The target is a DUF4279 domain-containing protein from Xanthomonadaceae.

Target sequence: MNPYRYRVALRATHPHADLAPLFEAIGLRPSRRWTAGDARRAADGTALPGRHGDSYATAPLTDDGSAAGAARAWADESFEAFMRRQLDRLAPHQPALQALAGEGGRCELAVGLSAGESFGFELSTWLCEAAARLRLSLAFDIHPDAGPKAGRHELP

Starting minibinder sequence: MKELYFVKDIPNGEEYQAVKEVNGVIIDFFLFAYEDFAYLEIIAGMKFGSKKFATKEEAIEYIESL

The predicted pose of the binder on its target:
């Protein structure tokens, strides 16, 4: 048993297109979005340096109501089972996702993984094939937990 | 750090944003500061990443080190 927590978001970029229609069609509300050429602004309206060079959108897929998302525990739902549900949800939008990729855009399932000790998970052949059909990258960021000494071991 | 801009309150924390130019690339940062950890989203052109820190201050130090 290898306890871990995960969070997943759908992220997309495009050299110029507005990404809002793609996310709306999928039924996702971006937590953050801009279009190429938009001026950078802080939430209070303060102008920030430069303009956005590329369009960007991100929407959390892990359920918690936060833009960064609460991590899910593997014991509540395995990473594989969660990802199957997301890929099934995205499968009807294959033409739009493939068109995005063909236009020079990029779309990914962004995965943050954290654990206090050594852990593992499986990427089944089905999951890898489904992501590839949808032109979705699987991007992993591995985050060690802050409780480091309790689970730390010297190598054998 | 130039300036860290408050975005909004979030469950169990606060969200901030920062912008920094590194080697000609303007990088957007979104910092989610919780009581027990901080989470940083990094957008550099068409590349993305995230990092987790024990504290908000460590995340700020990371941004400043770039």
């Amino acid at each position: 048993m290898n306890p871990y927590r995960y969070r997943v978001a759908l992220r997309a970029t495009h050299p110029h297109a507005d990404l809002a229609p793609l996310f709306e069609a999928i039924g996702l509300r971006p937590s953050r979005r801009w279009t190429a050429g938009d001026a950078r602004r802080a939430a209070d309206g303060t102008a920030l340096p430069g303009r956005h060079g590329d369009s960007y959108a991100t929407a959390p897929l892990t359920d918690d109501g936060s833009a960064a998302g609460a991590a899910r525990a593997w014991a509540d739902e395995s990473f594989e089972a969660f990802m199957r549900r997301q890929l099934d949800r995205l499968a009807p939008h294959q033409p739009a996702l493939q068109a995005l990729a063909g236009e020079g855009g990029r779309c990914e399932l962004a995965v943050g993984l954290s654990a206090g000790e050594s852990f593992g998970f499986e990427l089944s052949t089905w999951l890898c094939e489904a992501a590839a059909r949808l032109r979705l990258s699987l991007a992993f960021d591995i985050h060690p937990d802050a409780g480091p000494k309790a689970g730390r071991h010297e190598l054998p | 750090m130039k300036e860290l801009y408050f975005v909004k309150d979030i469950p169990n924390g606060e969200e901030y944003q920062a912008v920094k130019e590194v080697n000609g690339v303007i990088i957007d940062f979104f910092l989610f500061a919780y009581e027990d950890f901080a989470y940083l989203e990094i957008i550099a052109g068409m590349k993305f990443g995230s990092k987790k820190f024990a504290t908000k201050e460590e995340a700020i130090e990371y941004i400043e080190s770039l």

All structures and binding effects described here were predicted by computation, and none was measured.

Glutamate in place of the binder's Phe32, with lysine in place of Phe48, was predicted to help binding. On strand 3, Phe32 had rested against the target's Ala68, whereas glutamate formed a salt bridge with its Arg7. On strand 5, Lys48 kept the packing against the target's Arg11, Thr13 and Tyr56 but lost Glu108. The new charge pair was a plausible source of the gain, though neither change was made alone. This variant became the template, the design on which further changes were made.

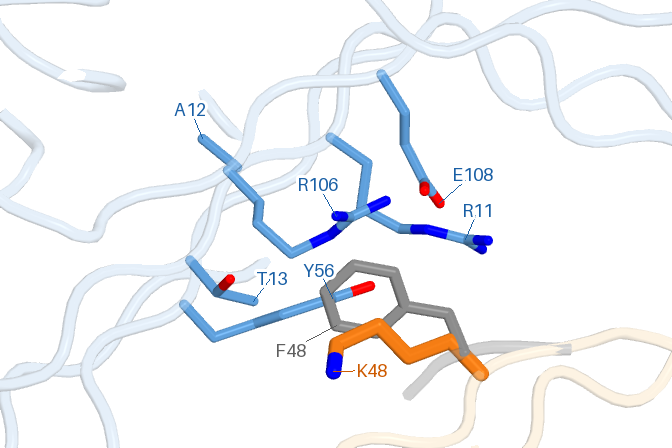
Lysine in place of Phe48 near the target's Arg11, Thr13, Tyr56 and Glu108, with the old side chain gray, the new one orange and target residues blue. Throughout, dashed lines are the polar contacts of just the one model drawn; the text follows the consensus of the predictions, so the two can differ.

With proline in place of Glu41 and leucine in place of Ala54, predicted affinity fell far below the template's. The complex could not be modelled reliably, leaving the new contacts unknown. Glu41, on strand 4, had paired with the target's Arg32 and hydrogen-bonded to its Tyr56, while Ala54, in a loop, only grazed the target. Proline removes the charge and disrupts strand hydrogen bonding, making it the likelier cause.

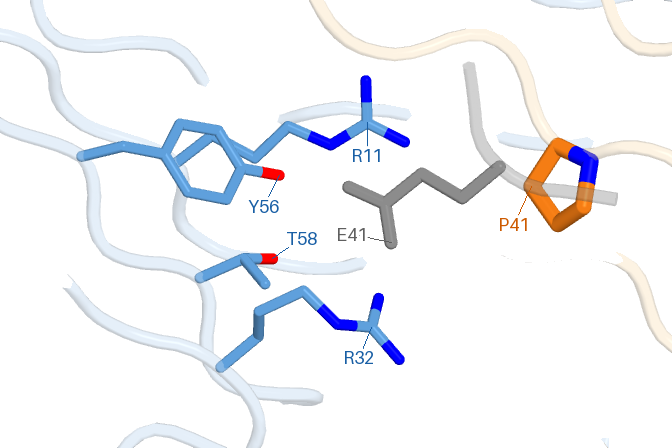
Proline in place of Glu41, with the target's Arg11, Arg32 and Tyr56.

Predicted affinity after putting aspartate in place of Val19 and tyrosine in place of Lys48 was essentially unchanged. On strand 2, position 19 traded packing against the target's Arg40, Leu48 and Pro49 for a salt bridge to Arg40. Tyr48 lay against the target's Arg11 and Ala110, leaving Thr13 and Tyr56. Gains and losses may have cancelled, and the template stayed.

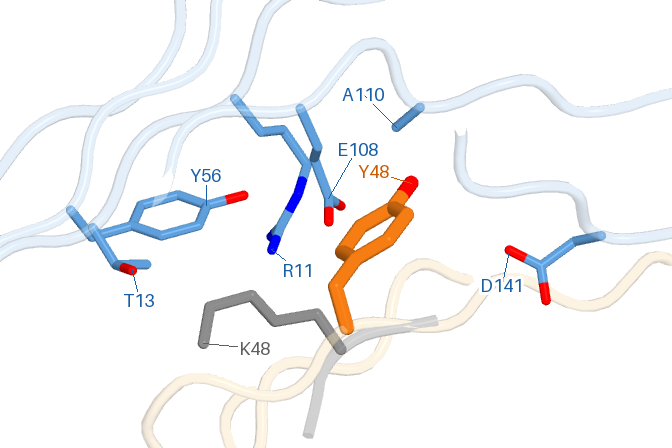
Tyrosine in place of Lys48, with the target's Arg11, Thr13, Tyr56 and Ala110.

Against the template, a variant with lysine in place of Ile26 and serine in place of Ala54 was predicted to bind far more weakly. Ile26, on strand 3, had packed against the target's Arg40. Lysine also reached Pro49 and Gly50 there, but brought a positive charge beside the arginine. Ser54 made no lasting contact, and the binder's Gln17 lost its hold on the target's Ala42 and Ala43. Repulsion may have unsettled this region, though the lysine was not tested alone.

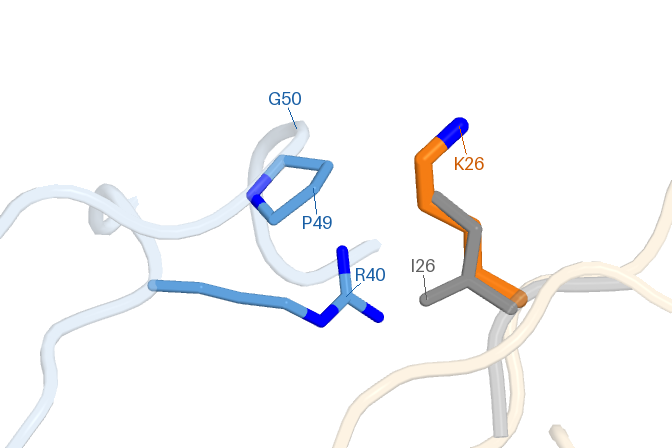
Lysine in place of Ile26, with the target's Arg40, Pro49 and Gly50.

Alanine in place of Phe30 came out far worse in the prediction. No dependable binding arrangement emerged. The ring, on strand 3, had covered the target's Arg32 and Trp34, which a methyl group could hardly do, so it probably served as an anchor.

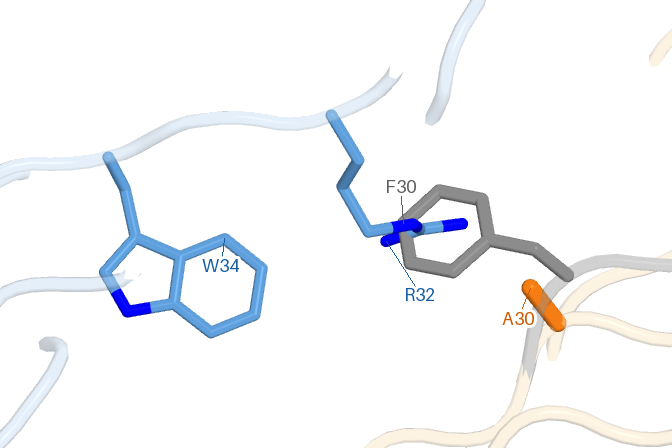
Alanine in place of Phe30, with the target's Arg32 and Trp34.

Phenylalanine in place of Lys48, with glutamine in place of Gly49, was predicted to help binding. The restored ring packed against the target's Arg11, Thr13 and Tyr56, as lysine had, and Gln49 only brushed its Asp141, so the contacts did not explain the gain. Removing a positive charge beside that arginine may have helped, as may replacing a flexible glycine within strand 5. This variant became the template.

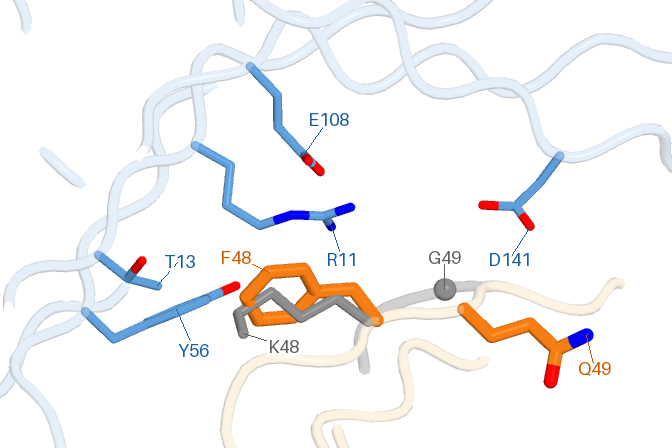
Phenylalanine in place of Lys48 and glutamine in place of Gly49, with the target's Arg11, Thr13, Tyr56 and Asp141.

With isoleucine in place of both Val19 and Ala54, predicted affinity dropped below the template's. Ile19 met the same target residues as valine, and Ile54 gained packing on the target's Ala146. However, the binder's Tyr5 and Asp28 lost packing on the target's Thr46 and Arg40, respectively. Extra bulk at position 19 may have displaced these neighbours, but either change could have been responsible.

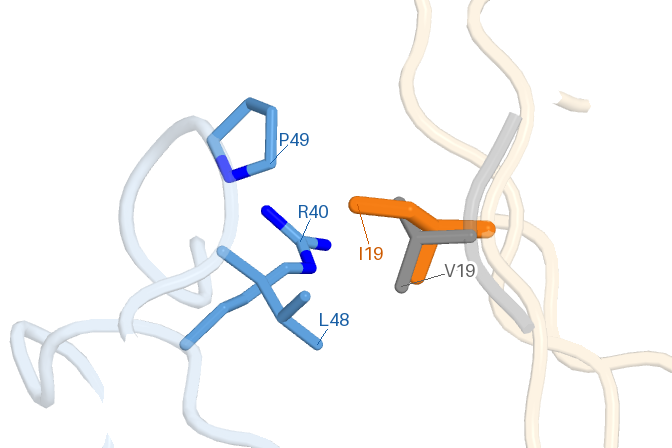
Isoleucine in place of Val19, with the target's Arg40, Leu48 and Pro49.

Computed affinity after putting threonine in place of Val19 and arginine in place of Lys52 stayed about the same. Threonine only skimmed the patch that valine had packed against. On strand 5, Arg52 remained against the target's His143 but lacked the lysine's salt bridge to Asp145. Neither weakened interaction appeared essential, and the template was kept.

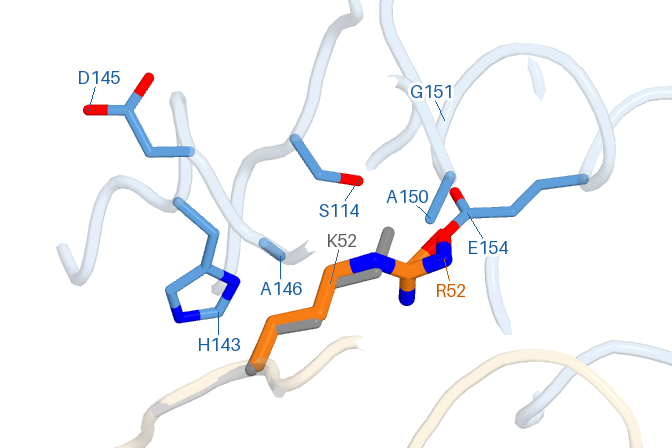
Arginine in place of Lys52, with the target's His143 and Asp145.

Valine in place of Glu32 was predicted to bind more weakly than the template. The salt bridge to the target's Arg7 disappeared, and valine found no steady partner. Contacts gained elsewhere, including a hydrogen bond from the binder's Tyr34 to the backbone of the target's Ala68, did not compensate. This single change supported the value of an acid at position 32.

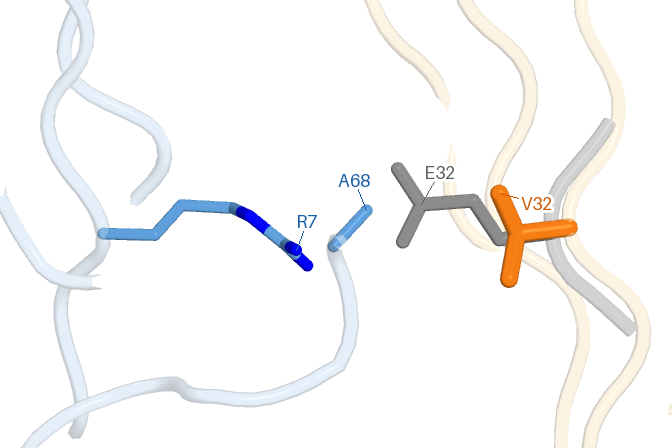
Valine in place of Glu32, with the target's Arg7 and Ala68.

The prediction for serine in place of Tyr5, with tyrosine in place of Ala54, was worse. Tyr5, on strand 1, had spread across the target's Ala42, Thr46 and Leu48, and the small serine held none of them. Tyr54 added packing on the target's Ala146. Uncovering the loop was a plausible cause of the decline, although a cost at position 54 could not be excluded.

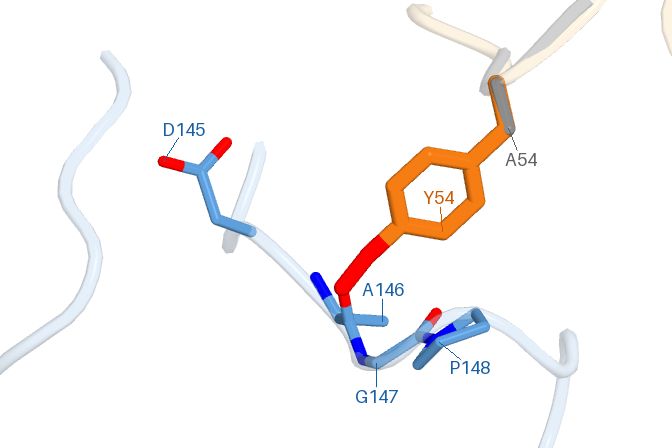
Tyrosine in place of Ala54, with the target's Asp145 and Ala146.

Glutamate in place of Asp28, with tyrosine in place of Phe48, was predicted to hurt binding. On strand 3, the longer acid kept its packing on the target's Trp34 and its salt bridge to Arg40, but the binder's Gln17 and Val19 lost packing nearby. Tyr48 again favored the target's Ala110 over Thr13 and Tyr56. Either slightly larger side chain may have disturbed the fit.

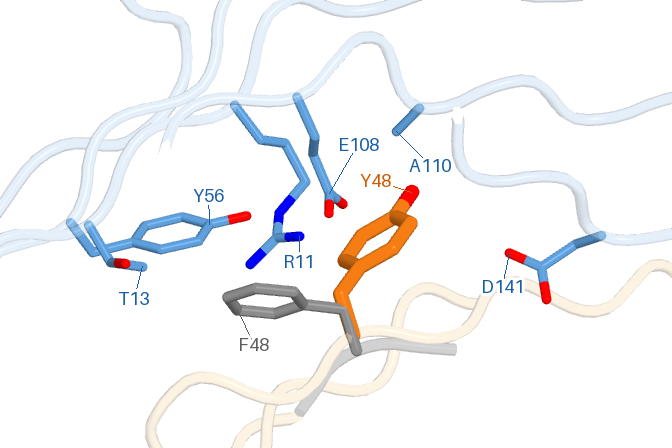
Tyrosine in place of Phe48, with the target's Arg11, Thr13, Tyr56 and Ala110.

With lysine in place of Ser50, modelled affinity was diminished relative to the template. Serine, on strand 5, had hydrogen-bonded to the target's Asp141 and His143 through both backbone and side chain. Lysine still packed on Asp141, but lost those bonds and put its charge near the target's Arg7. The site seemed to suit a small polar residue.

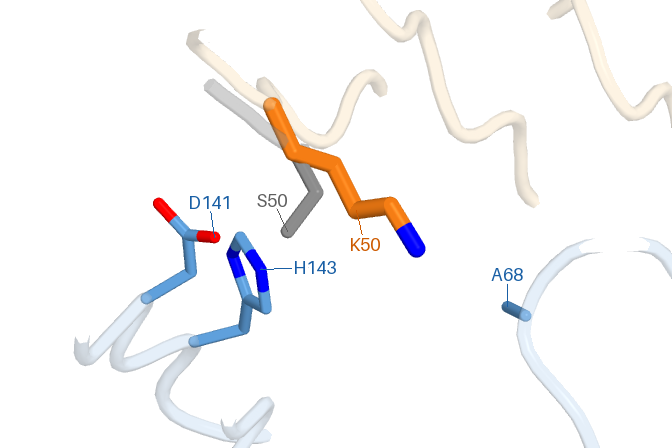
Lysine in place of Ser50, with the target's Asp141 and His143.

Predicted affinity after putting tryptophan in place of Phe30 was effectively unchanged, and the template stayed. The larger ring covered the target's Arg32 and Trp34 as before. Together with the alanine variant, this suggested that an aromatic face mattered here, while extra size added nothing.

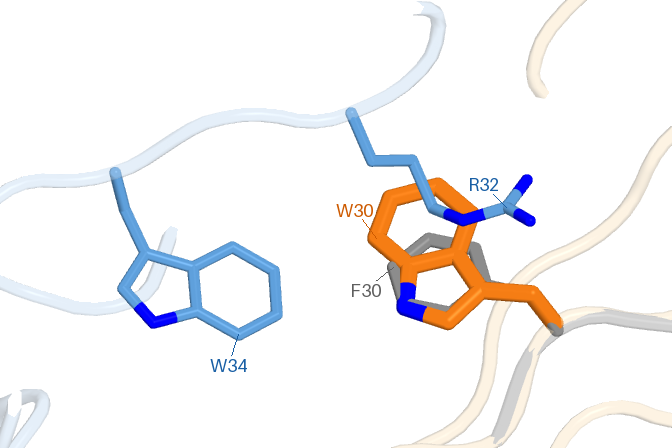
Tryptophan in place of Phe30, with the target's Arg32 and Trp34.

Compared with the template, arginine in place of Met46 gave stronger predicted binding. This loop methionine had only packed against the target's Asp54. Arginine kept that packing, formed a salt bridge with the same aspartate, lay against the target's Thr13 and hydrogen-bonded to the backbone of its Gly104. Its long, positively charged side chain appeared well matched to these polar partners, and the variant became the template.

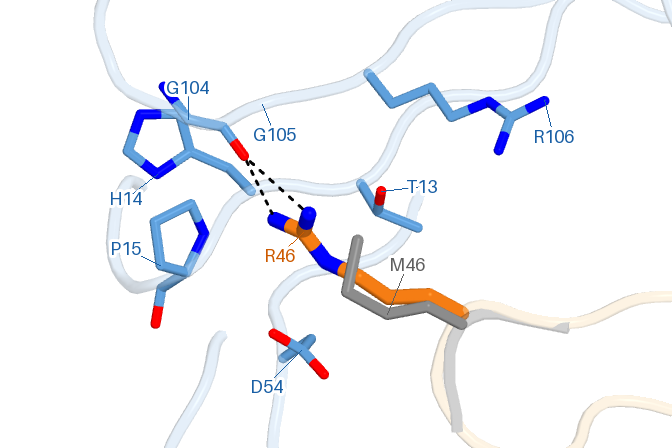
Arginine in place of Met46, with the target's Thr13, Asp54 and Gly104.

Arginine in place of Ile43 was computed to be worse. On strand 4, it retained the isoleucine's packing against the target's Trp34 and Tyr56 and added a salt bridge to Asp54. However, the binder's Val7 lost the target's Ala43, and the binder's Asp28 lost packing on Trp34 and Arg40. With Arg46 already serving the target's aspartate, another long cation may have offered too little to offset the disturbance.

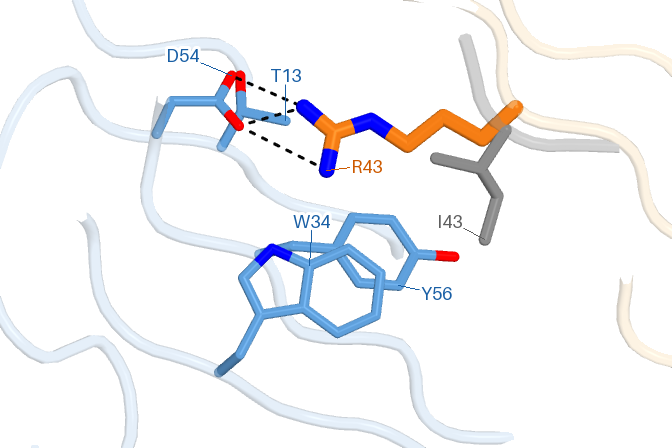
Arginine in place of Ile43, with the target's Trp34, Asp54 and Tyr56.

Leucine in place of Phe6, with phenylalanine in place of Glu15, was predicted to hurt binding. Position 6, on strand 1, lost only a glancing contact. On strand 2, Glu15 had formed a salt bridge with the target's Arg32, which phenylalanine scarcely reached. The lost charge pair was the more evident explanation, though the leucine might have affected the binder's own fold.

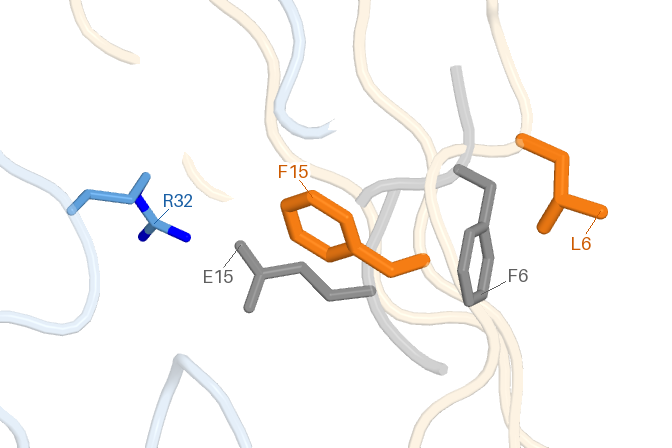
Phenylalanine in place of Glu15 and leucine in place of Phe6, with the target's Arg32.

With tyrosine in place of Asn12 and arginine in place of Phe37, the template's predicted affinity was roughly retained. Position 12 shifted its packing from the target's Ala68 to Ser66, and position 37 remained at the fringe. The binder's Tyr34 and Tyr39 also lost some packing. Both loop positions seemed tolerant, but the changes were not carried forward.

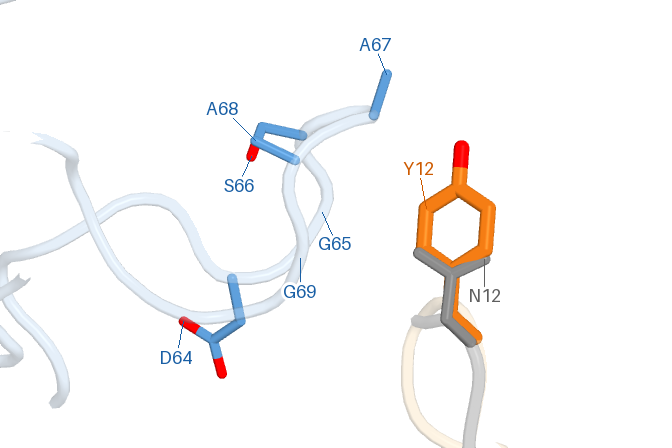
Tyrosine in place of Asn12, with the target's Ser66 and Ala68.

Predicted affinity after putting tyrosine in place of Asp28 and serine in place of Phe37 was greatly reduced. Tyr28 packed against the target's Trp34 and His52 but gave up Arg40, salt bridge included, and the binder's Tyr5 came away from the target's Ala42, Thr46 and Leu48. Ser37 lost only a marginal contact, so replacing the acid with a bulky ring was the likelier cause.

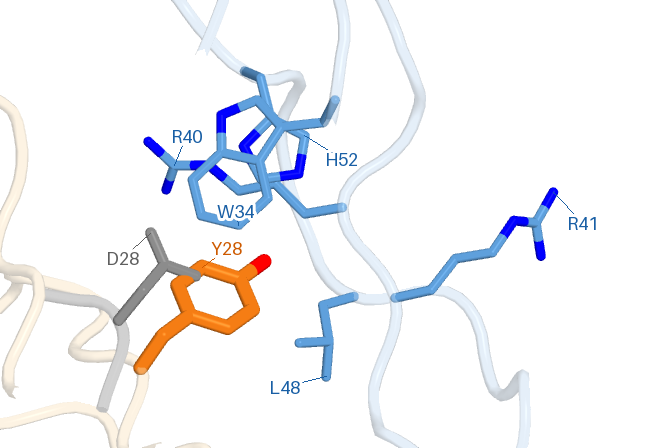
Tyrosine in place of Asp28, with the target's Trp34, Arg40 and His52.

The best design overall carried glutamate in place of Phe32, arginine in place of Met46 and glutamine in place of Gly49, with Phe48 restored. It was predicted to bind far better than the starting design, and its interface was modelled with confidence.

Final sequence: MKELYFVKDIPNGEEYQAVKEVNGVIIDFFLEAYEDFAYLEIIAGRKFQSKKFATKEEAIEYIESL

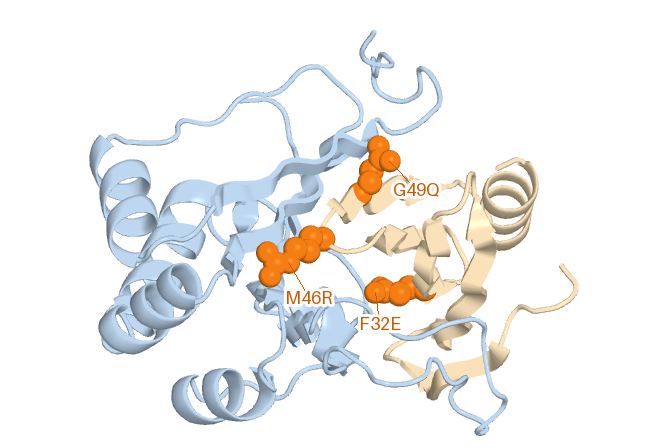
The final complex, with the target pale blue, the binder pale orange and side chains that differ from the start as orange spheres.

Taken together, the predictions favored a binder sheet presenting acids to the target's arginines: Glu32 to Arg7, Asp28 to Arg40, and Glu15 and Glu41 to Arg32. They also favored arginine at binder position 46, facing the target's Asp54, an aromatic ring at 30, isoleucine at 43 and serine at 50. Single changes supported positions 30, 32, 43, 46 and 50. The other acids, Tyr5, Ile26, Phe48 and Gln49 rested on paired changes and were less certain.

The predictions disfavored lysine near the target's Arg7 or Arg40, proline in strand 4, and small side chains in place of the rings at binder positions 5 and 30. Every variant that altered Asp28 or Ala54 also fared worse, though always with a second change. An added contact was no guarantee of a predicted gain, particularly when neighbouring residues lost their hold on the target's loop from Arg40 to Pro49.